# Exploring substitutions in a minibinder against an ASCH domain protein

The target is an ASCH domain-containing protein from Actinomycetes. Its binding site combines the N-terminal strand, a helix with acidic and hydrophobic side chains, and neighboring strands and aromatic-rich loops.

Target sequence: MLTSRTWELVRARGSRLDISDRLVRRNGRDAVVVYRWEIAPRWEEEHHIEIAIAQVDATGLVLVRSELLSCWPYRYEELEVELHRVGLRTEVSTFDLEAENYMVVASKV

Starting binder, 75 residues: NDEEELAEEMFEGMKRQFMKQLPHLSDEQKKQAEEIIDDVYEEFKKNKKKKPKFRKVWLRIVARLVKKFGSVVVF

Modelled complex:
Amino acid sequence: MLTSRTWELVRARGSRLDISDRLVRRNGRDAVVVYRWEIAPRWEEEHHIEIAIAQVDATGLVLVRSELLSCWPYRYEELEVELHRVGLRTEVSTFDLEAENYMVVASKV
Amino acid sequence: NDEEELAEEMFEGMKRQFMKQLPHLSDEQKKQAEEIIDDVYEEFKKNKKKKPKFRKVWLRIVARLVKKFGSVVVF
Repeated sequence: MLTSRTWELVRARGSRLDISDRLVRRNGRDAVVVYRWEIAPRWEEEHHIEIAIAQVDATGLVLVRSELLSCWPYRYEELEVELHRVGLRTEVSTFDLEAENYMVVASKV
Repeated sequence: NDEEELAEEMFEGMKRQFMKQLPHLSDEQKKQAEEIIDDVYEEFKKNKKKKPKFRKVWLRIVARLVKKFGSVVVF
């Protein structure tokens, strides 16, 4: 079973900021998680997501940690081609352009 | 050279990111996953006529891990 992000949808939304809708506890303080998506113009280019933690204090939000991650988006059909290439076939797929994630169940041929 | 060194650094970053997505695996299974990841990259490097396309390396790794372990979560 494979769970994947729907990159067609993520790319269509474009570069943006997402902020966690709940506070988390970190080192005895409330914090939020910030996601900064950097969408490249072309599929073939490296994309990025910055994941940052900001703690709440008396002066406001203070950035305490960030990590920039590389992402390599793929179309659903590209995933199916690669699964076939390694000798698997798709038995079930929940791929949907309107869903943020999908699941694939593949089995050996 | 500087281009080759950069590519190796990018691959090591990709490998670290993949391993973070596999915390449920045993230590032995993690070793097997690392071997698969390294094998895919080495196959791409043997085709020295072309710069490695990390998008294709990533996707090939995903497919091989699904075949080996049957279950993978990918960001």

The binder lays its third helix across the site, adds contacts from its first helix, and pairs a short strand with target M1 and T3. All structures and binding effects here come from computer modelling, not experiment. Each step makes substitutions in the incumbent, the best design so far. Residues belong to the binder unless marked as the target's.

## M10K+F75N

What does a lysine in the first helix do alongside a polar C-terminal residue?

M10K+F75N is predicted to be advantageous and becomes the incumbent. M10 only grazes target E46, whereas K10 forms a salt bridge with it. Position 75 stays at the fringe of target R5 and W7. The new charge pair is a plausible cause, though neither substitution is tested alone.

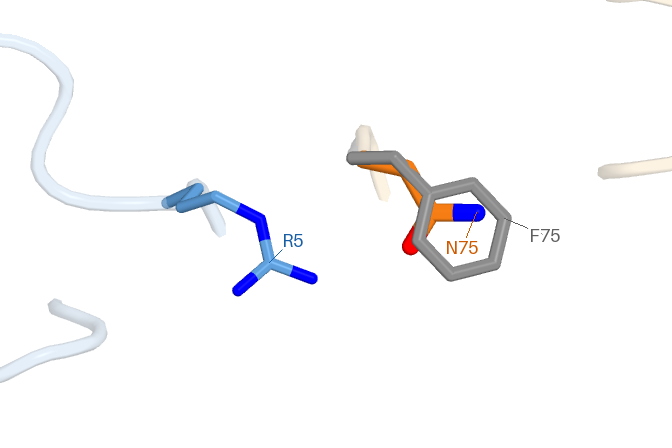
F75N beside target R5, with the old side chain gray, the new one orange and the target blue. Here and below, any dashes link polar atoms that lie close in one sampled model; the description keeps to bonds found in a majority of the models.

## Q17R+V74A

Can position 17 grow while strand position 74 shrinks?

Q17R+V74A is predicted to be tolerated, without displacing the incumbent. R17 keeps the hydrogen bond to the target's S70 backbone but loses packing against target L69 and S70, and K20 loses its salt bridge to target E67. A74 gives up target L2 while its backbone gains hydrogen bonds to target S4 and Y74, perhaps compensating.

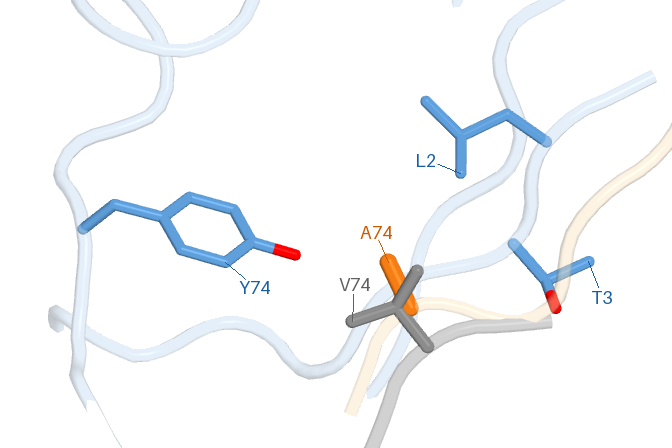
V74A with target L2, T3 and Y74.

## R60L+V62T+V66I

How does the third helix respond to leucine, threonine and isoleucine?

The calculation disfavors R60L+V62T+V66I. L60 cannot keep arginine's salt bridge to target E82, the more polar T62 draws away from target L2, and I66 loses target L83. Both charge pairing and hydrophobic contact suffer, so the blame cannot be divided.

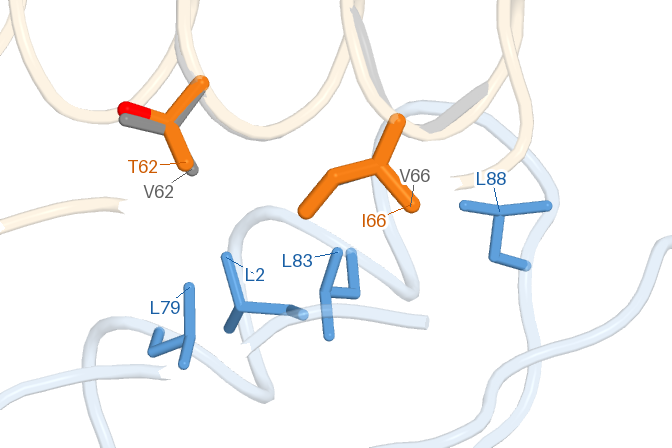
V66I and V62T with target L2, L79, L83 and L88.

## Q17K+F54Y

What follows from a charge at 17 and a hydroxyl at 54?

The predicted effect of Q17K+F54Y is negative. K17 still bonds to the target's S70 backbone but loses glutamine's close fit against target L69 and S70. Y54 meets target W72 as phenylalanine does, while neighboring R55 loses its hydrogen bond to the target's W43 backbone.

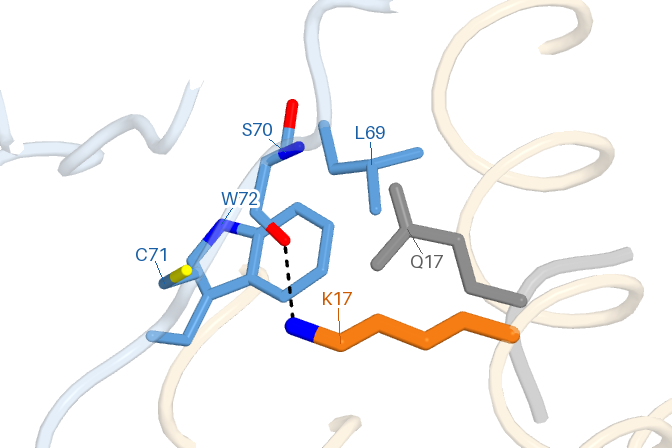
Q17K with target L69, S70, C71 and W72.

## F54Y+V73T

How does the same tyrosine fare with a threonine in the strand?

F54Y+V73T is expected to give a weaker binder. Y54 again retains target W72, and T73 loses most of valine's contact with target T3. Two setbacks sharing F54Y suggest that its hydroxyl is unwelcome, although the contacts do not show why.

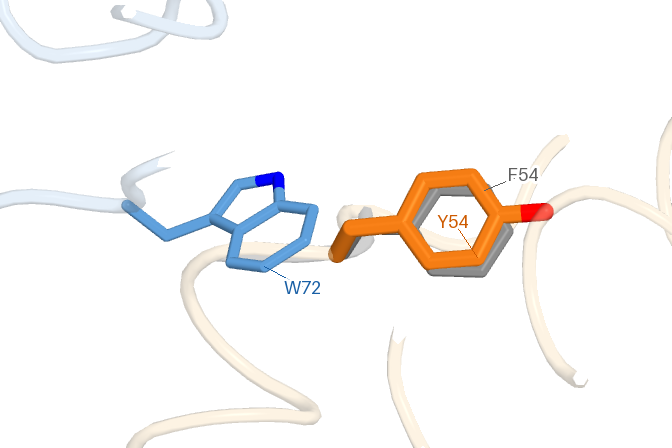
F54Y beside target W72.

## M14Y+R60Q

What if position 14 turns aromatic and position 60 neutral?

M14Y+R60Q is predicted to be damaging. Y14 keeps methionine's contact with target W72, reaches target S70 and hydrogen-bonds to target E46. However, K10 loses its salt bridge to that glutamate, and Q60 lacks the one to target E82. The added contacts apparently do not repay the lost charge pairs.

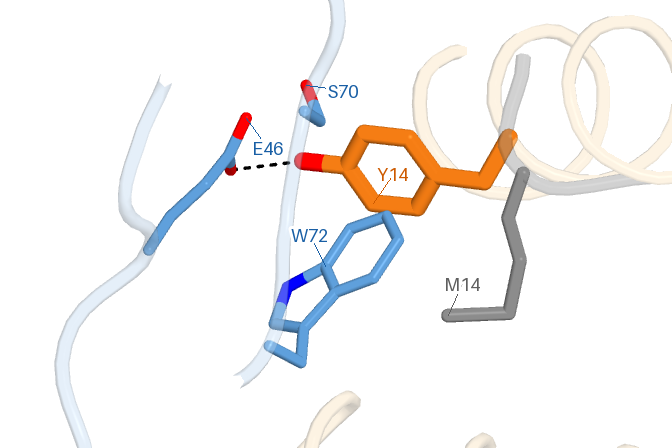
M14Y with target E46, S70 and W72.

## Q17L+R55Y+R64E

What comes of replacing a glutamine and two arginines?

Q17L+R55Y+R64E is disfavored by the calculation. R55 bonds to the backbones of target W43 and P73 and forms a salt bridge with target E78; Y55 replaces these with a hydrogen bond to the glutamate. L17 cannot bond to target S70, while E64 moves against target V86. Lost polar interactions are the likely cost.

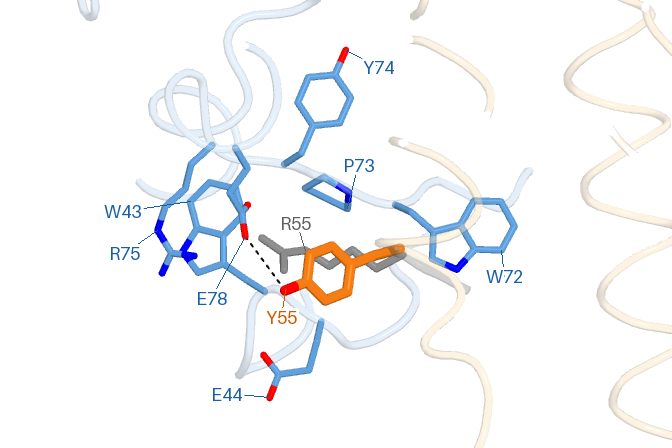
R55Y with target W43, E44, W72, P73 and E78.

## K20R+G70W+N75W

What do two loop tryptophans do together with arginine at 20?

K20R+G70W+N75W leaves the prediction about level, and the incumbent stays. R20 preserves the salt bridge to target E67. W70 keeps glycine's backbone bond to target M1 and adds target S107 and K108. W75 reaches target I49 and I51, and its backbone bonds to target W7. This wider footprint brings no evident net gain.

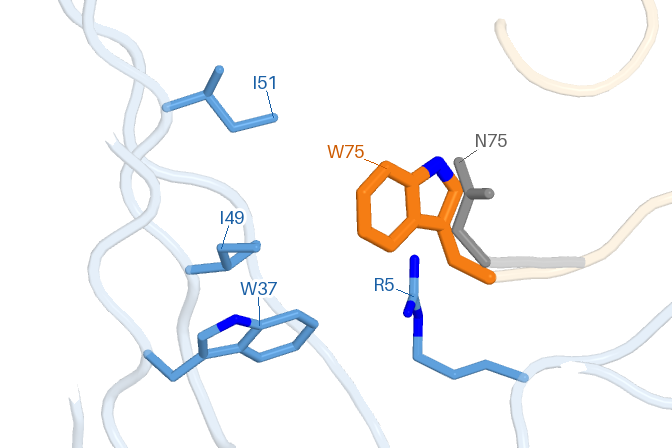
N75W with target R5, W37, I49 and I51.

## Q17R+R60M

Does it matter if arginine appears at 17 and disappears from 60?

Q17R+R60M is predicted to be neutral and is not kept. R17 again loses its snug contact with target L69, and K20 parts from target E67. M60 cannot pair with target E82, but K56 takes over that salt bridge, which may cushion the loss.

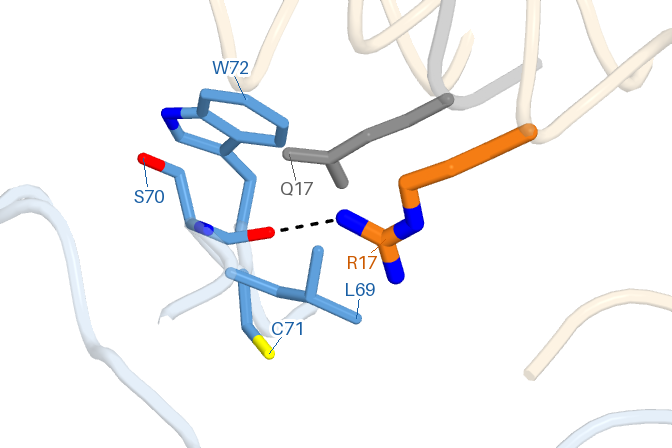
Q17R with target L69, S70, C71 and W72.

## R55K+L59Q

Can lysine stand in for arginine, and glutamine for leucine?

R55K+L59Q has a negative predicted effect. K55 retains the salt bridge to target E78 but not the backbone bonds to target W43 and P73, which suit arginine's branched tip. Q59 loses leucine's contacts with target E78 and L79, probably fitting this partly hydrophobic surface less well.

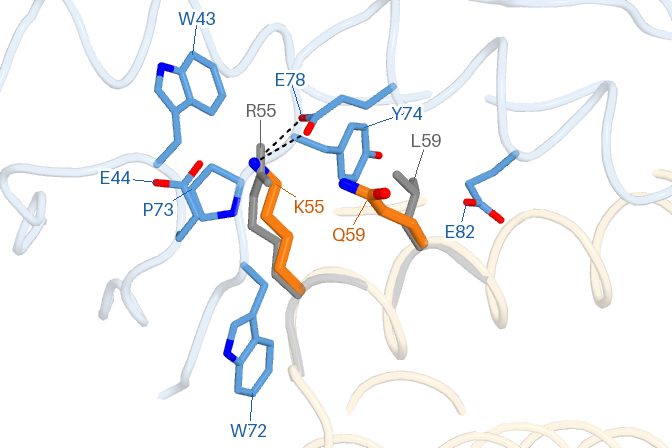
R55K and L59Q with target W43, W72, P73, Y74, E78 and E82.

## M14L+V66F+V72L

What happens when three hydrophobic side chains change shape?

M14L+V66F+V72L is favored by the calculation and becomes the incumbent, carrying K10 and N75 along. F66 keeps valine's contacts with target L2, L83 and L88 and extends to target M1 and A106. L14 and L72 keep their predecessors' partners, while V74 loses target L2. Fuller occupation of a hydrophobic pocket may explain the gain, but F66 is not tested alone.

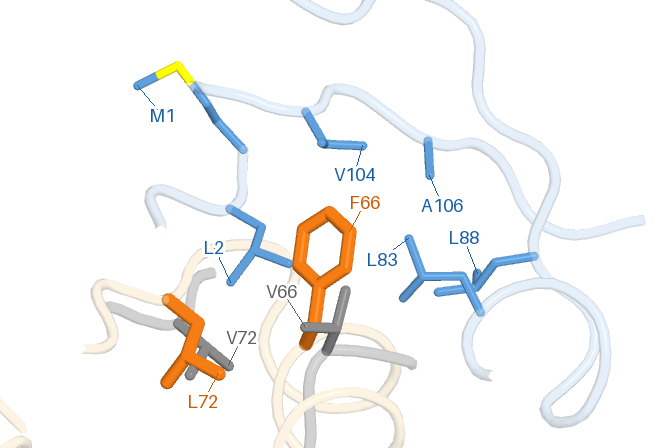
V66F and V72L with target M1, L2, L83, L88, V104 and A106.

## M19R+W58K+R64K

How do basic replacements at 19, 58 and 64 fare?

M19R+W58K+R64K is predicted to be tolerated but is not carried forward. K58 loses tryptophan's contact with target W72 yet still lies against target Y74, plausibly through its hydrocarbon stem. K64 settles against target V86, and position 19 remains off the interface.

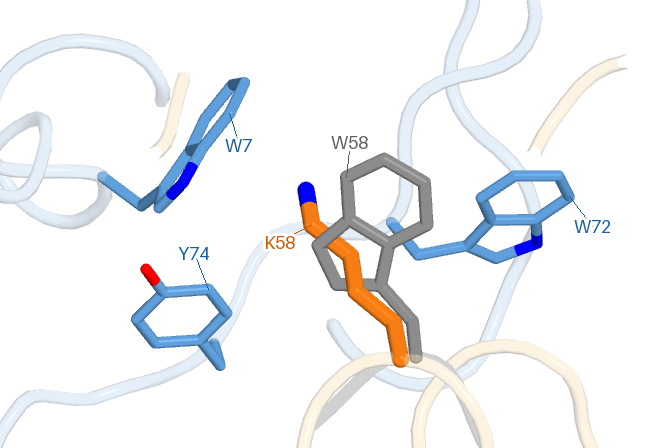
W58K with target W7, W72 and Y74.

## F66L+S71T+V73S

What does leucine at 66 do alongside two strand substitutions?

F66L+S71T+V73S makes little predicted difference, so the incumbent stands. L66 holds target M1, L2 and L88 but loses target L83 and A106. Position 71 still just brushes target M1, and S73 loosens contact with target T3. The aromatic ring seems dispensable in this combination.

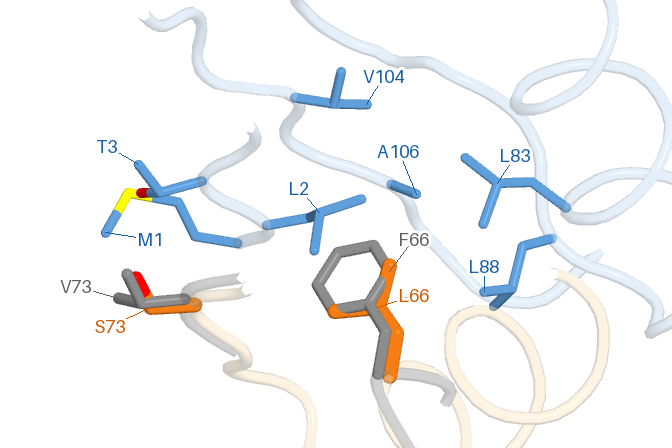
F66L and V73S with target M1, L2, T3, L83, L88 and A106.

## K20N+R55V+K67Q

What if three positive charges are removed?

K20N+R55V+K67Q is expected to yield a weaker binder. N20 loses the salt bridge to target E67. V55 still touches target E44 and W72 but makes none of arginine's polar bonds, whereas Q67 preserves lysine's contacts. Since the K20 bridge also vanishes in tolerated steps, position 55 is the likelier cause.

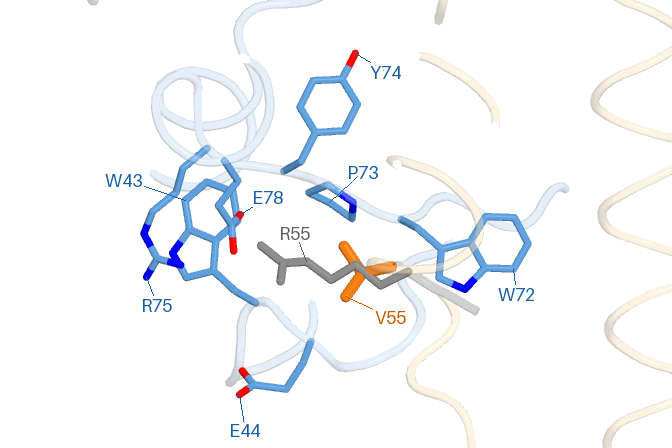
R55V with target W43, E44, W72, P73 and E78.

## P52S+V73S

What is the effect of one serine in a loop and another in the strand?

P52S+V73S is predicted to be severely damaging. Neither residue at 52 has a lasting target contact, and S73 merely eases away from target T3, so the contacts do not explain the drop. V73S appears in an earlier tolerated step, which casts suspicion on P52S. Proline's rigidity may help position the third helix.

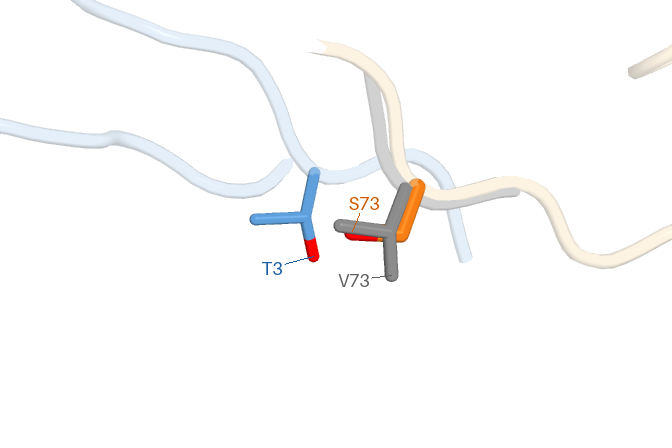
V73S beside target T3.

## Q17R+V62R+N75Y

How does the interface take larger side chains at 17, 62 and 75?

The calculation disfavors Q17R+V62R+N75Y. R17 pairs with target E67 in place of K20 but drops its bond to target S70, and Y75 bonds to target R5. R62 leaves target L2 for target Y74, which W58 no longer contacts, and V74 loses its backbone pairing with target T3. A long, charged residue at 62 may disrupt this hydrophobic junction.

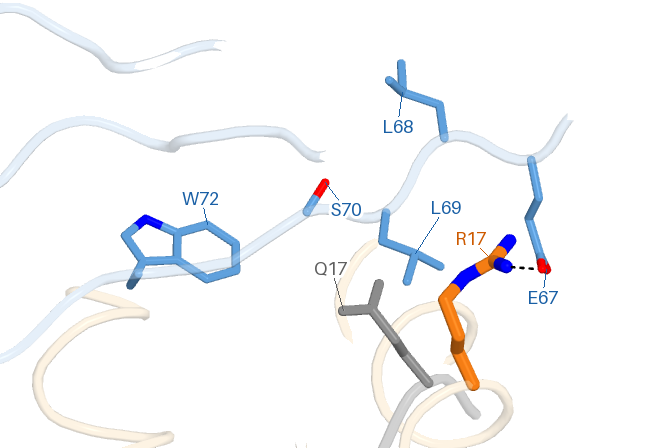
Q17R with target E67, L69, S70 and W72.

## L14M+V73S

What happens when methionine returns to 14, with serine at 73?

L14M+V73S is predicted to be neutral, leaving the incumbent in place. Either side chain at 14 rests against target W72, and S73 again makes only glancing contact with target T3. This suggests that M14L contributes little to the earlier gain, and it strengthens the case against P52S.

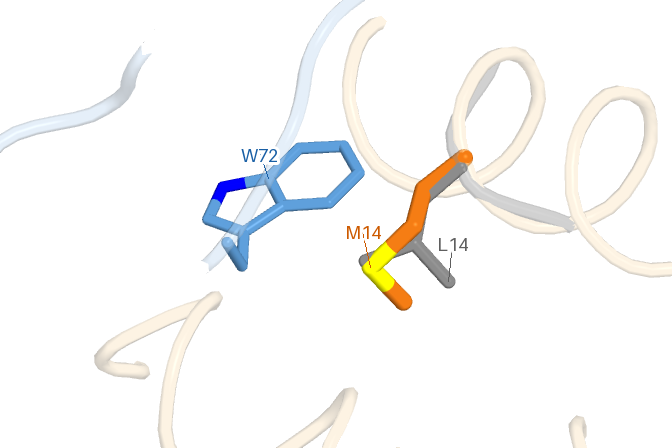
L14M beside target W72.

## R60I+K67E+N75A

What does a charge reversal at 67 do with nonpolar residues at 60 and 75?

The predicted effect of R60I+K67E+N75A is negative. Binder E67 gains a salt bridge to target K108 but loses lysine's bond to the target's V86 backbone. I60 gives up the bridge to target E82, V62 loses target L2, and A75 remains peripheral. The new charge pair apparently cannot cover these losses.

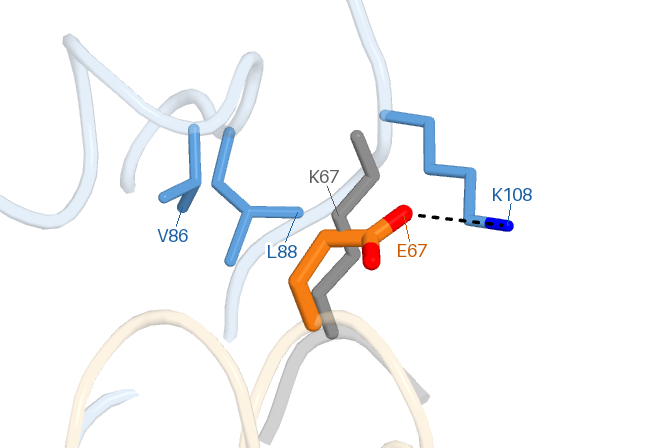
K67E with target V86, L88 and K108.

## M10K+M14L+V66F+V72L+F75N

The best design overall carries these five substitutions. It is predicted to be a far better binder than the start, and its interface is modelled with confidence.

Final sequence: NDEEELAEEKFEGLKRQFMKQLPHLSDEQKKQAEEIIDDVYEEFKKNKKKKPKFRKVWLRIVARLFKKFGSLVVN

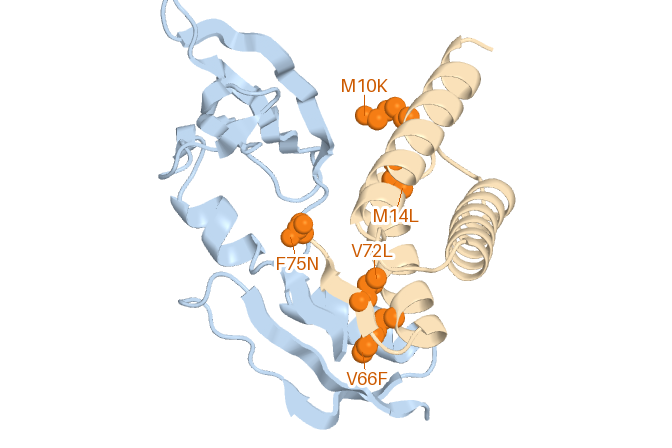
The final complex, with the target pale blue, the binder pale orange and the substituted side chains as orange spheres.

## What does this target want from a binder?

The predictions favor a hydrophobic center: leucine at 59 against target Y74 and L79, valine at 62 against target L2, and phenylalanine or leucine at 66 among target M1, L2 and L88. Beside it, the backbones of G70, L72 and V74 pair with the target's first strand, while F54 and leucine or methionine at 14 cover target W72.

Around this center, they favor positive charges facing the target's glutamates: K10 for target E46, R55 for target E78, and R60, or possibly K56, for target E82. Hydrogen bonds from Q17, R55 and K67 to the target backbone complete the interface. Positions 58, 70, 73 and 75 appear more permissive.

Because the substitutions come in groups, the cautions are inferences. The predictions argue against replacing R55 or P52, putting tyrosine at 14 or 54, making 59 or 62 polar, and leaving target E82 without a positive partner.